The target is a nucleotidyltransferase domain-containing protein from Oerskovia, and the sequence used may be just one domain of it.

Target sequence: MSLDPRELLRLLGGARRHRTDPTDDAVAVAARASNPYVAASIGRTRVSPFTTDLDLRIYLPRLAAEQPGTIAEVVEAAAMAAWRSSSRHVDAINLDIVLDQRRPEDRLGDGRAMRVSPLEHALGPGVLFSWRRLTFPEAELVRRFGARPQERSR

Starting design, a 70-residue minibinder: SPKIIDEFSPEQFDAFVELFYEKKNKIINKLKEKYSDEDEIFDAVSEDQQEFFYAVFRAINKYREEVAAQ

Predicted structure:
């Protein structure tokens, strides 16, 4: 018998995004190297009762937004690099994008992730768009990039 | 080991989705009392609540993917 839907919502509301896994660093390095526009990246594995996902943030210069297809190409390259470098199975890659190269002196804290809906046309069906985060589900990752290297599944 | 949401019946899944949207709309409607612009409303949702929304969206999408794969 599965959990009561109300209890499941409570568990999701209490879930913490926390990983000290070294593969998060390797993923970040790979994503940063995937395309010259990627100025920085952060990767973190999120484990919940429902999924194991890779959360990826990439930082791009604002100039990337001047070419409509450029951000989509960068996103796809970063997702592919993260998919191939992950040391464990993930059910999806969740990605957000910060178009902010300004130093903290312009703003106190991190820049804001851009809205991702403008990328729907360029990235096409199979990628899910929600607010300021896009998601490559596992089936779409396999379709686009092939199966992950087997040596990491042992 | 199997994920918990895989054990939901279609009726339990529908109830889960309905409860989620009820909670989400309550939060969003409260923010609409202070903000009229959609971007301002979204930016006013706390990071913790945003992560909650994303976590539930992922669970919903995972369930639907597994059903579609049958």

The site on the target spans a helical stretch that includes P5, L8, L9 and L12, a group of strands carrying R46, D53, N94 and R133, and loops bearing F50, R115, W131 and R132. Every structure and every effect on binding described here comes from computation, not experiment. Each round mutates the parent, meaning the best design so far, and is judged against it.

Q: The binder's F42, in helix 2, rests against the target's W131. What does F42L do?

A: It is predicted to destabilize the complex severely, and the parent stays. The variant cannot be placed reliably on the target. Leucine is hydrophobic too, but probably cannot replace a flat ring against tryptophan.

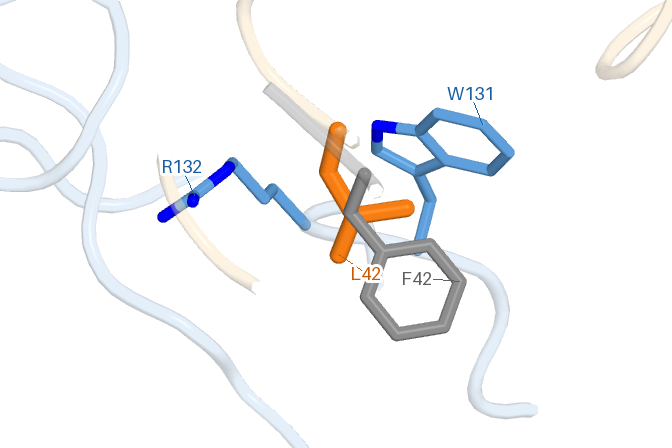
F42L beside the target's W131 and R132, with the old side chain gray, the new one orange and target residues blue. The close-ups each come from a single predicted structure, whose polar contacts are dashed; the text follows the consensus of the predictions, so the two can differ.

Q: In binder helix 3, F52 lies against the target's L9, L12 and G13. How does F52Y fare?

A: Predicted affinity is higher, and this becomes the parent. Tyrosine keeps the same packing and adds a hydrogen bond to the backbone of the target's L9. The hydroxyl may help by finding a polar partner without disturbing the ring's fit.

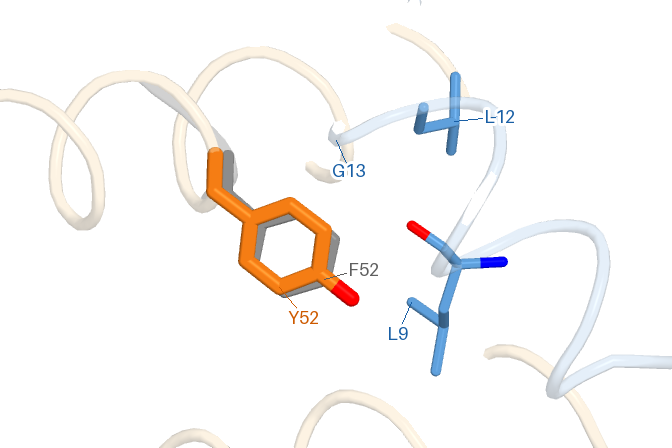
F52Y with the target's L9, L12 and G13.

Q: R58, also in binder helix 3, touches the target's N94 and forms a salt bridge with its D53. What follows from R58Q?

A: The variant underperforms in silico and is dropped. Glutamine still reaches both residues, but a neutral amide cannot form the salt bridge, so the missing charge is the likely cost.

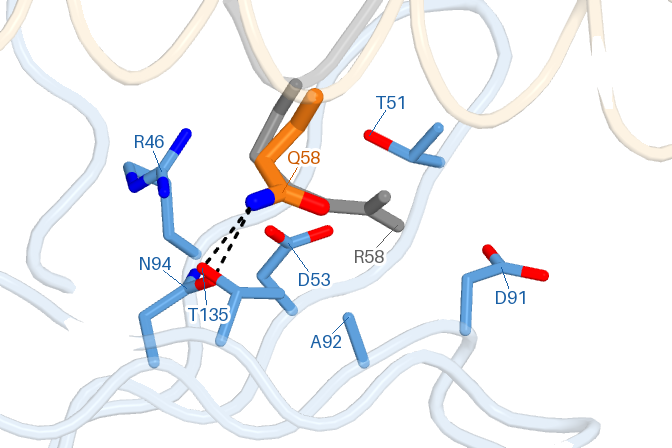
R58Q near the target's D53, D91 and N94.

Q: L19 in binder helix 1 covers the target's P5, R6 and L9. What happens with L19A?

A: It is predicted to bind far worse, so leucine stays. No dependable binding arrangement emerges. Alanine is presumably too short to fill the space against the target helix.

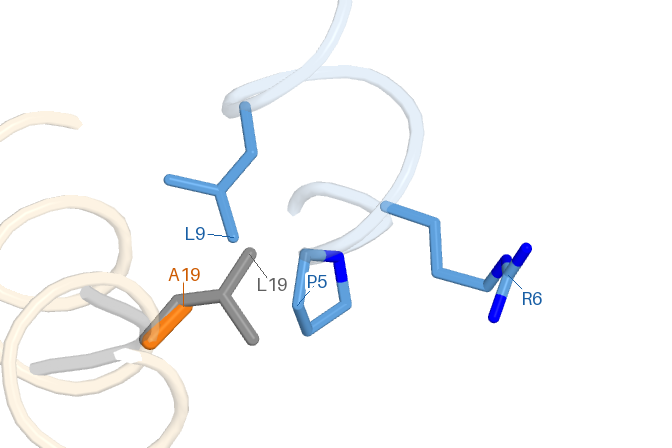
L19A facing the target's P5, R6 and L9.

Q: The binder's Q12 (helix 1) grazes the target's S2, L3 and P5, F42 meets its W131 and R132, and D48 (helix 3) pairs with its R16. What do Q12S, F42W and D48L do together?

A: Predicted affinity is much lower, and none is kept. The position of the binder becomes uncertain. A bulkier ring at 42 or the loss of charge at 48 could matter, but the three effects cannot be separated.

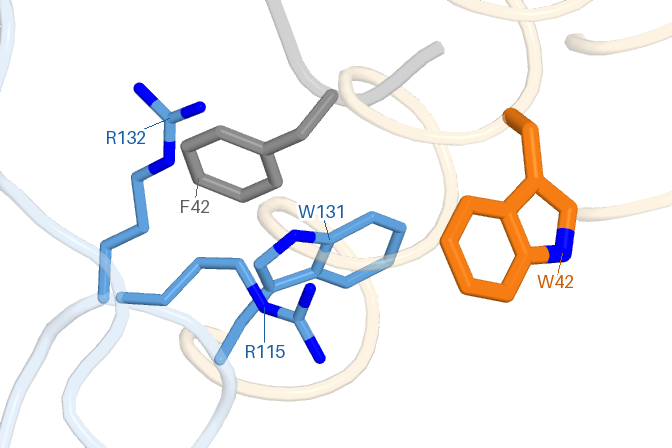
F42W, laid onto the parent's pose, with the target's R115, W131 and R132.

Q: A59 in binder helix 3 touches the target's L12. What is the effect of A59F?

A: It is predicted to stabilize the complex and is carried forward. The ring now reaches the target's L8 and F50 as well as L12, probably filling hydrophobic space that alanine leaves open.

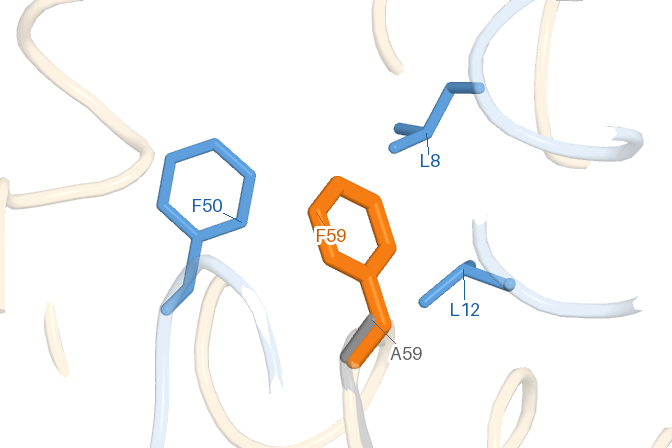
A59F among the target's L8, L12 and F50.

Q: Y54 in binder helix 3 leans on the target's S130 and R133. How does Y54V compare?

A: It underperforms by a wide margin in silico and is discarded. Valine touches the target's N94 and R133, while the binder's D39 loses a salt bridge with the target's R132. A small, branched side chain likely offers too little surface to the arginine, and valine also suits helices poorly.

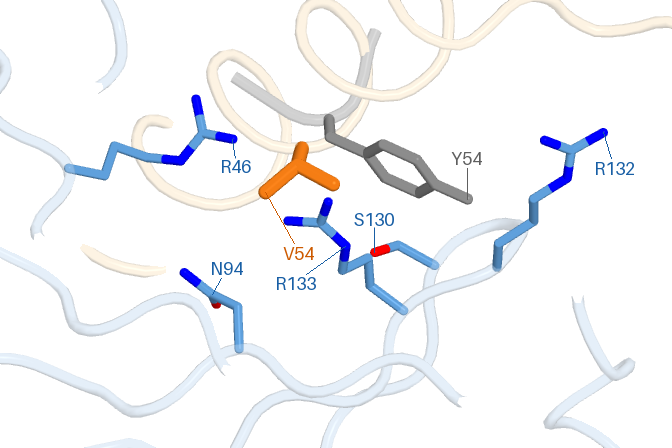
Y54V with the target's N94, S130 and R133.

Q: With Y54 again starting against the target's S130 and R133, what about Y54F?

A: Predicted affinity is about the same, and the parent stands. Phenylalanine contacts the target's N94 and R133. Set beside the valine result, this suggests that the ring matters and the hydroxyl is dispensable.

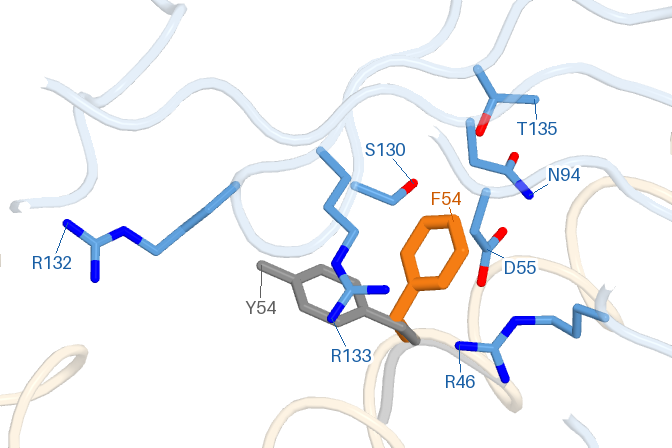
Y54F near the target's R46, N94, S130 and R133.

Q: F8, in the binder's opening loop, sits against the target's L3 and L8. What does F8M do?

A: It is predicted to bind about equally well and is not adopted. Methionine keeps only the target's L3, while the binder's E7 picks up contacts with the target's M1 and L3. The loop may be adaptable enough to compensate.

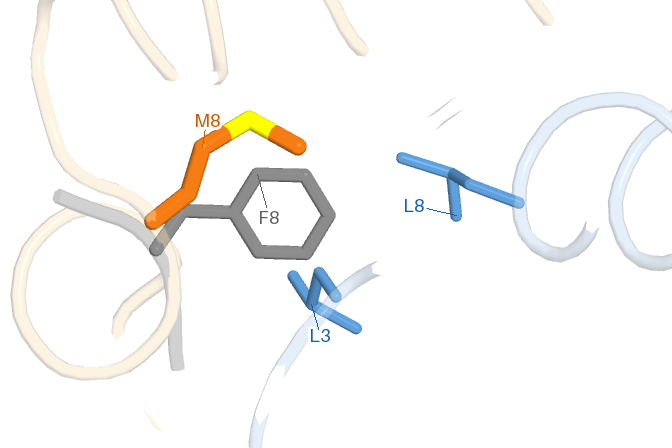
F8M beside the target's L3 and L8.

Q: The binder's loop residue I4 touches the target's F50, and in helix 3, K62 touches the target's T51 and E65 its P137. What comes of combining I4L, K62R and E65D?

A: The set is predicted to destabilize the complex strongly and is rejected. No trustworthy pose remains to show why. Each mutation preserves chemical class, so shape or reach may matter, though none can be singled out.

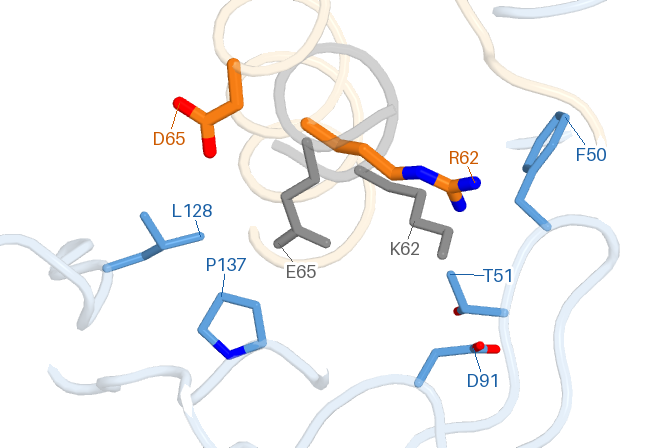
K62R and E65D with the target's T51, D91 and P137.

Q: F20 in binder helix 1 contacts the target's L9. How does F20Y perform?

A: It matches the parent in silico, and the parent is retained. The ring still meets the target's L9, and the hydroxyl finds no evident partner.

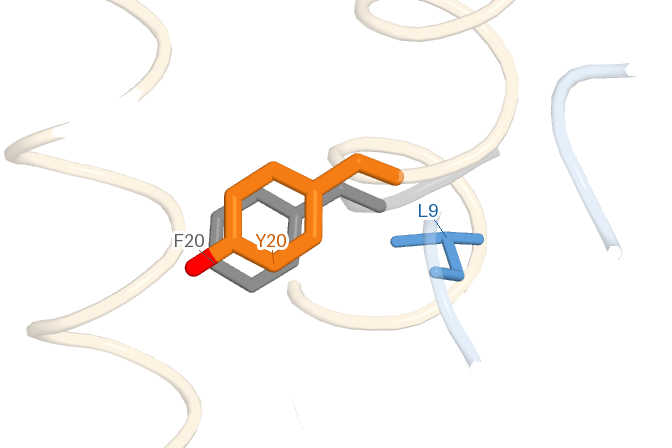
F20Y against the target's L9.

Q: And if that same F20, on the target's L9, undergoes F20W?

A: Predicted affinity again barely moves, so phenylalanine stays. Tryptophan also contacts only the target's L9. The position seems to have room for a larger ring but little use for it.

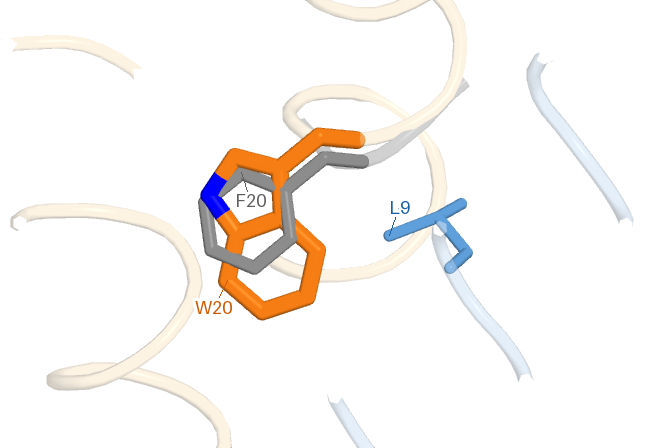
F20W against the target's L9.

Q: Returning to the binder's Y54, next to the target's S130 and R133, what does Y54N do?

A: It is predicted to bind worse and is set aside. Asparagine holds on to the target's R133 alone. A small polar group appears to be no substitute for a broad aromatic face.

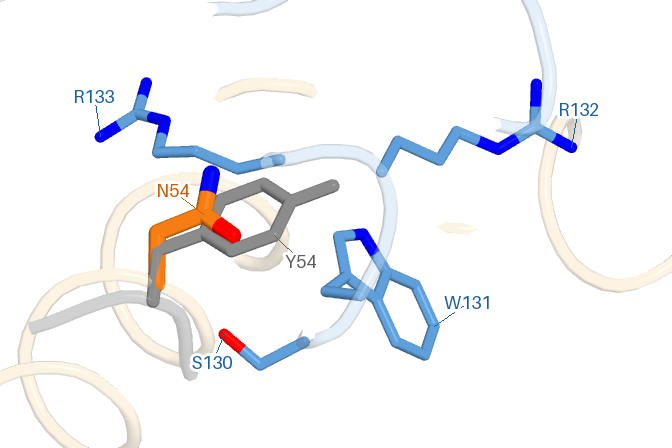
Y54N with the target's S130, R132 and R133.

Q: In this parent, the binder's D48 only brushes the target's R16. What is the result of D48E?

A: The complex is predicted to be about as stable, and the parent is unchanged. Despite its extra length, glutamate makes no lasting contact with the target, which suggests a peripheral position.

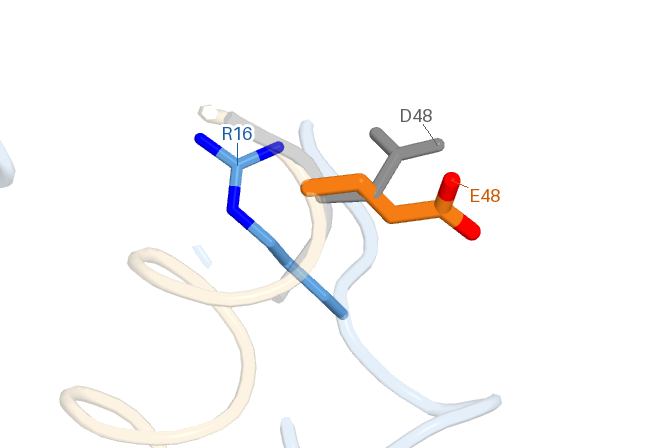
D48E near the target's R16.

Q: The binder's Q12 now forms a hydrogen bond with the target's S2. How does Q12A fare?

A: It performs on a par with the parent in silico and is not kept. Alanine merely skims the target's P5. The lost hydrogen bond, near the end of the target chain, probably contributes little.

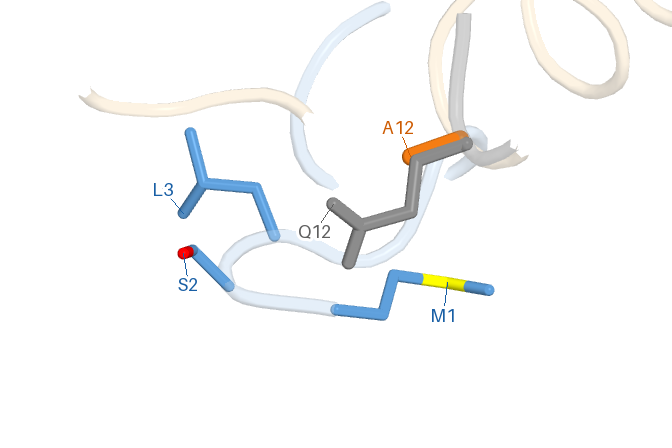
Q12A beside the target's M1, S2 and L3.

Q: The binder's loop residue E7 touches the target's F50, F20 its L9, and Y54 its S130 and R133. What do E7Y, F20Y and Y54F do together?

A: The combination is predicted to bind better, and all three enter the parent. The binder's Y7 lies on the target's F50, Y20 stays on its L9, and F54 meets its R46, N94 and R133. The binder's F57 also gains the target's L128 and F129.

F20Y and Y54F are each neutral alone, so an aromatic contact from Y7 is a tempting explanation. However, E7Y is never tested by itself, and the mutations may cooperate. The hydrogen bond from the binder's Y52 disappears here, so it is apparently not essential.

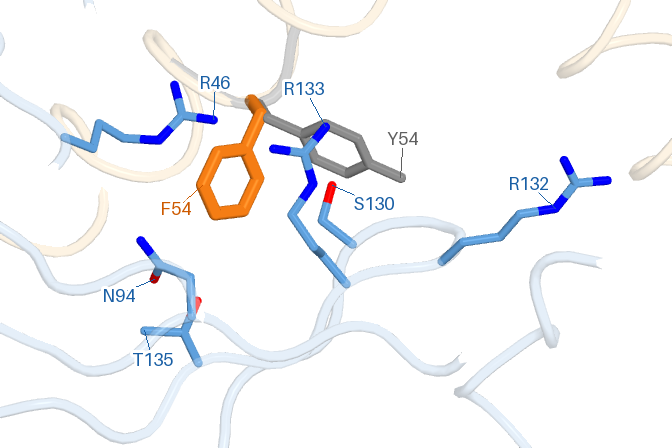
Y54F with the target's R46, N94 and R133.

Q: A15 in binder helix 1 is barely within reach of the target's P5, Y20 touches its L9, and F54 its R46, N94 and R133. What about A15Y, Y20R and F54I together?

A: Predicted affinity is far lower, so the parent holds. The variant has no well-defined placement. Losing the ring at 54 fits the earlier valine and asparagine results, but crowding at 15 or a charge beside the target's L9 could also contribute.

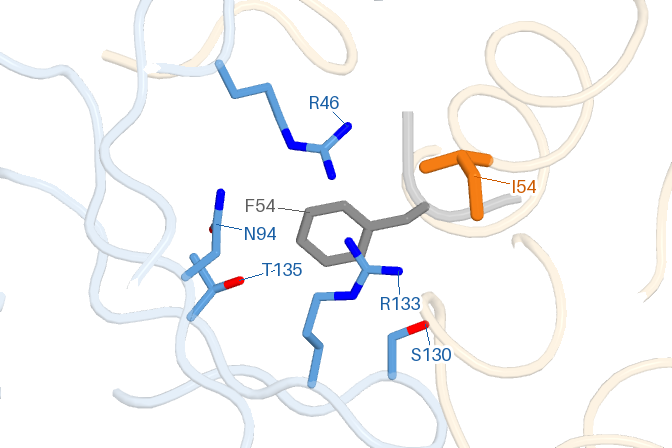
F54I, laid onto the parent's pose, with the target's R46, N94 and R133.

Q: The binder's K62 touches the target's T51 and forms a salt bridge with its D91. What does K62Y do?

A: It is predicted to destabilize the complex, and lysine stays. Tyrosine contacts the target's F50 and T51 but gives up the salt bridge, and the binder's P2 and F8 lose touch with F50. The ring may displace useful packing as well as remove a charge.

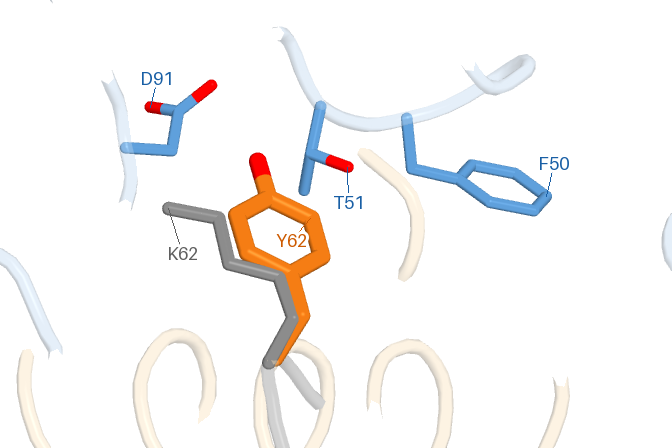
K62Y among the target's F50, T51 and D91.

Q: The binder's L19 still spans the target's P5, R6 and L9. How does L19Q compare?

A: It is predicted to bind about as well, and the parent is kept. Glutamine retains only the target's P5, so the contacts do not explain the tolerance. Given the alanine result, size may count for more than hydrophobicity here.

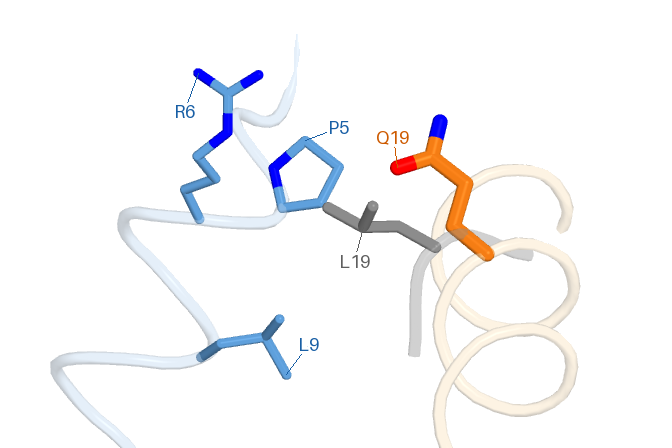
L19Q facing the target's P5, R6 and L9.

The best design overall comes from round 16 and carries E7Y, F20Y, F52Y, Y54F and A59F. It is predicted to bind far better than the starting design, with a confidently modelled interface.

Final design: SPKIIDYFSPEQFDAFVELYYEKKNKIINKLKEKYSDEDEIFDAVSEDQQEYFFAVFRFINKYREEVAAQ

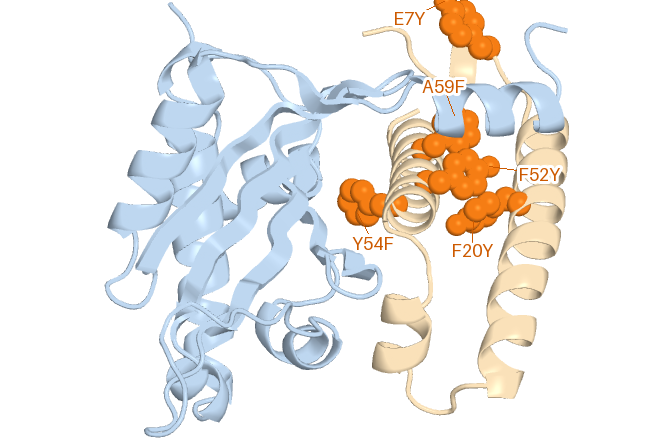
The whole final complex, with the target pale blue, the binder pale orange and the side chains that differ from the start as orange spheres.

The predictions favor a binder that covers the target's L8, L9, L12 and F50 with aromatic side chains, notably tyrosine at binder position 52 and phenylalanine at 59, alongside F16, which is never varied. They also favor phenylalanine at 42 against the target's W131, either phenylalanine or tyrosine at 54 against its R133, and a side chain of about leucine's size at 19. Tyrosine at 7 is supported only in combination.

Around this packing, the predictions favor arginine at binder position 58 and lysine at 62, opposite the target's D53 and D91. Acidic binder residues also pair with the target's R46, R115, R132 and R133, though those pairs go untested. Binder positions 8, 12, 20 and 48 tolerate the single mutations tried. The changes to avoid are removing the rings at 42 or 54, shrinking 19 to alanine, and giving up the positive charge at 58 or 62.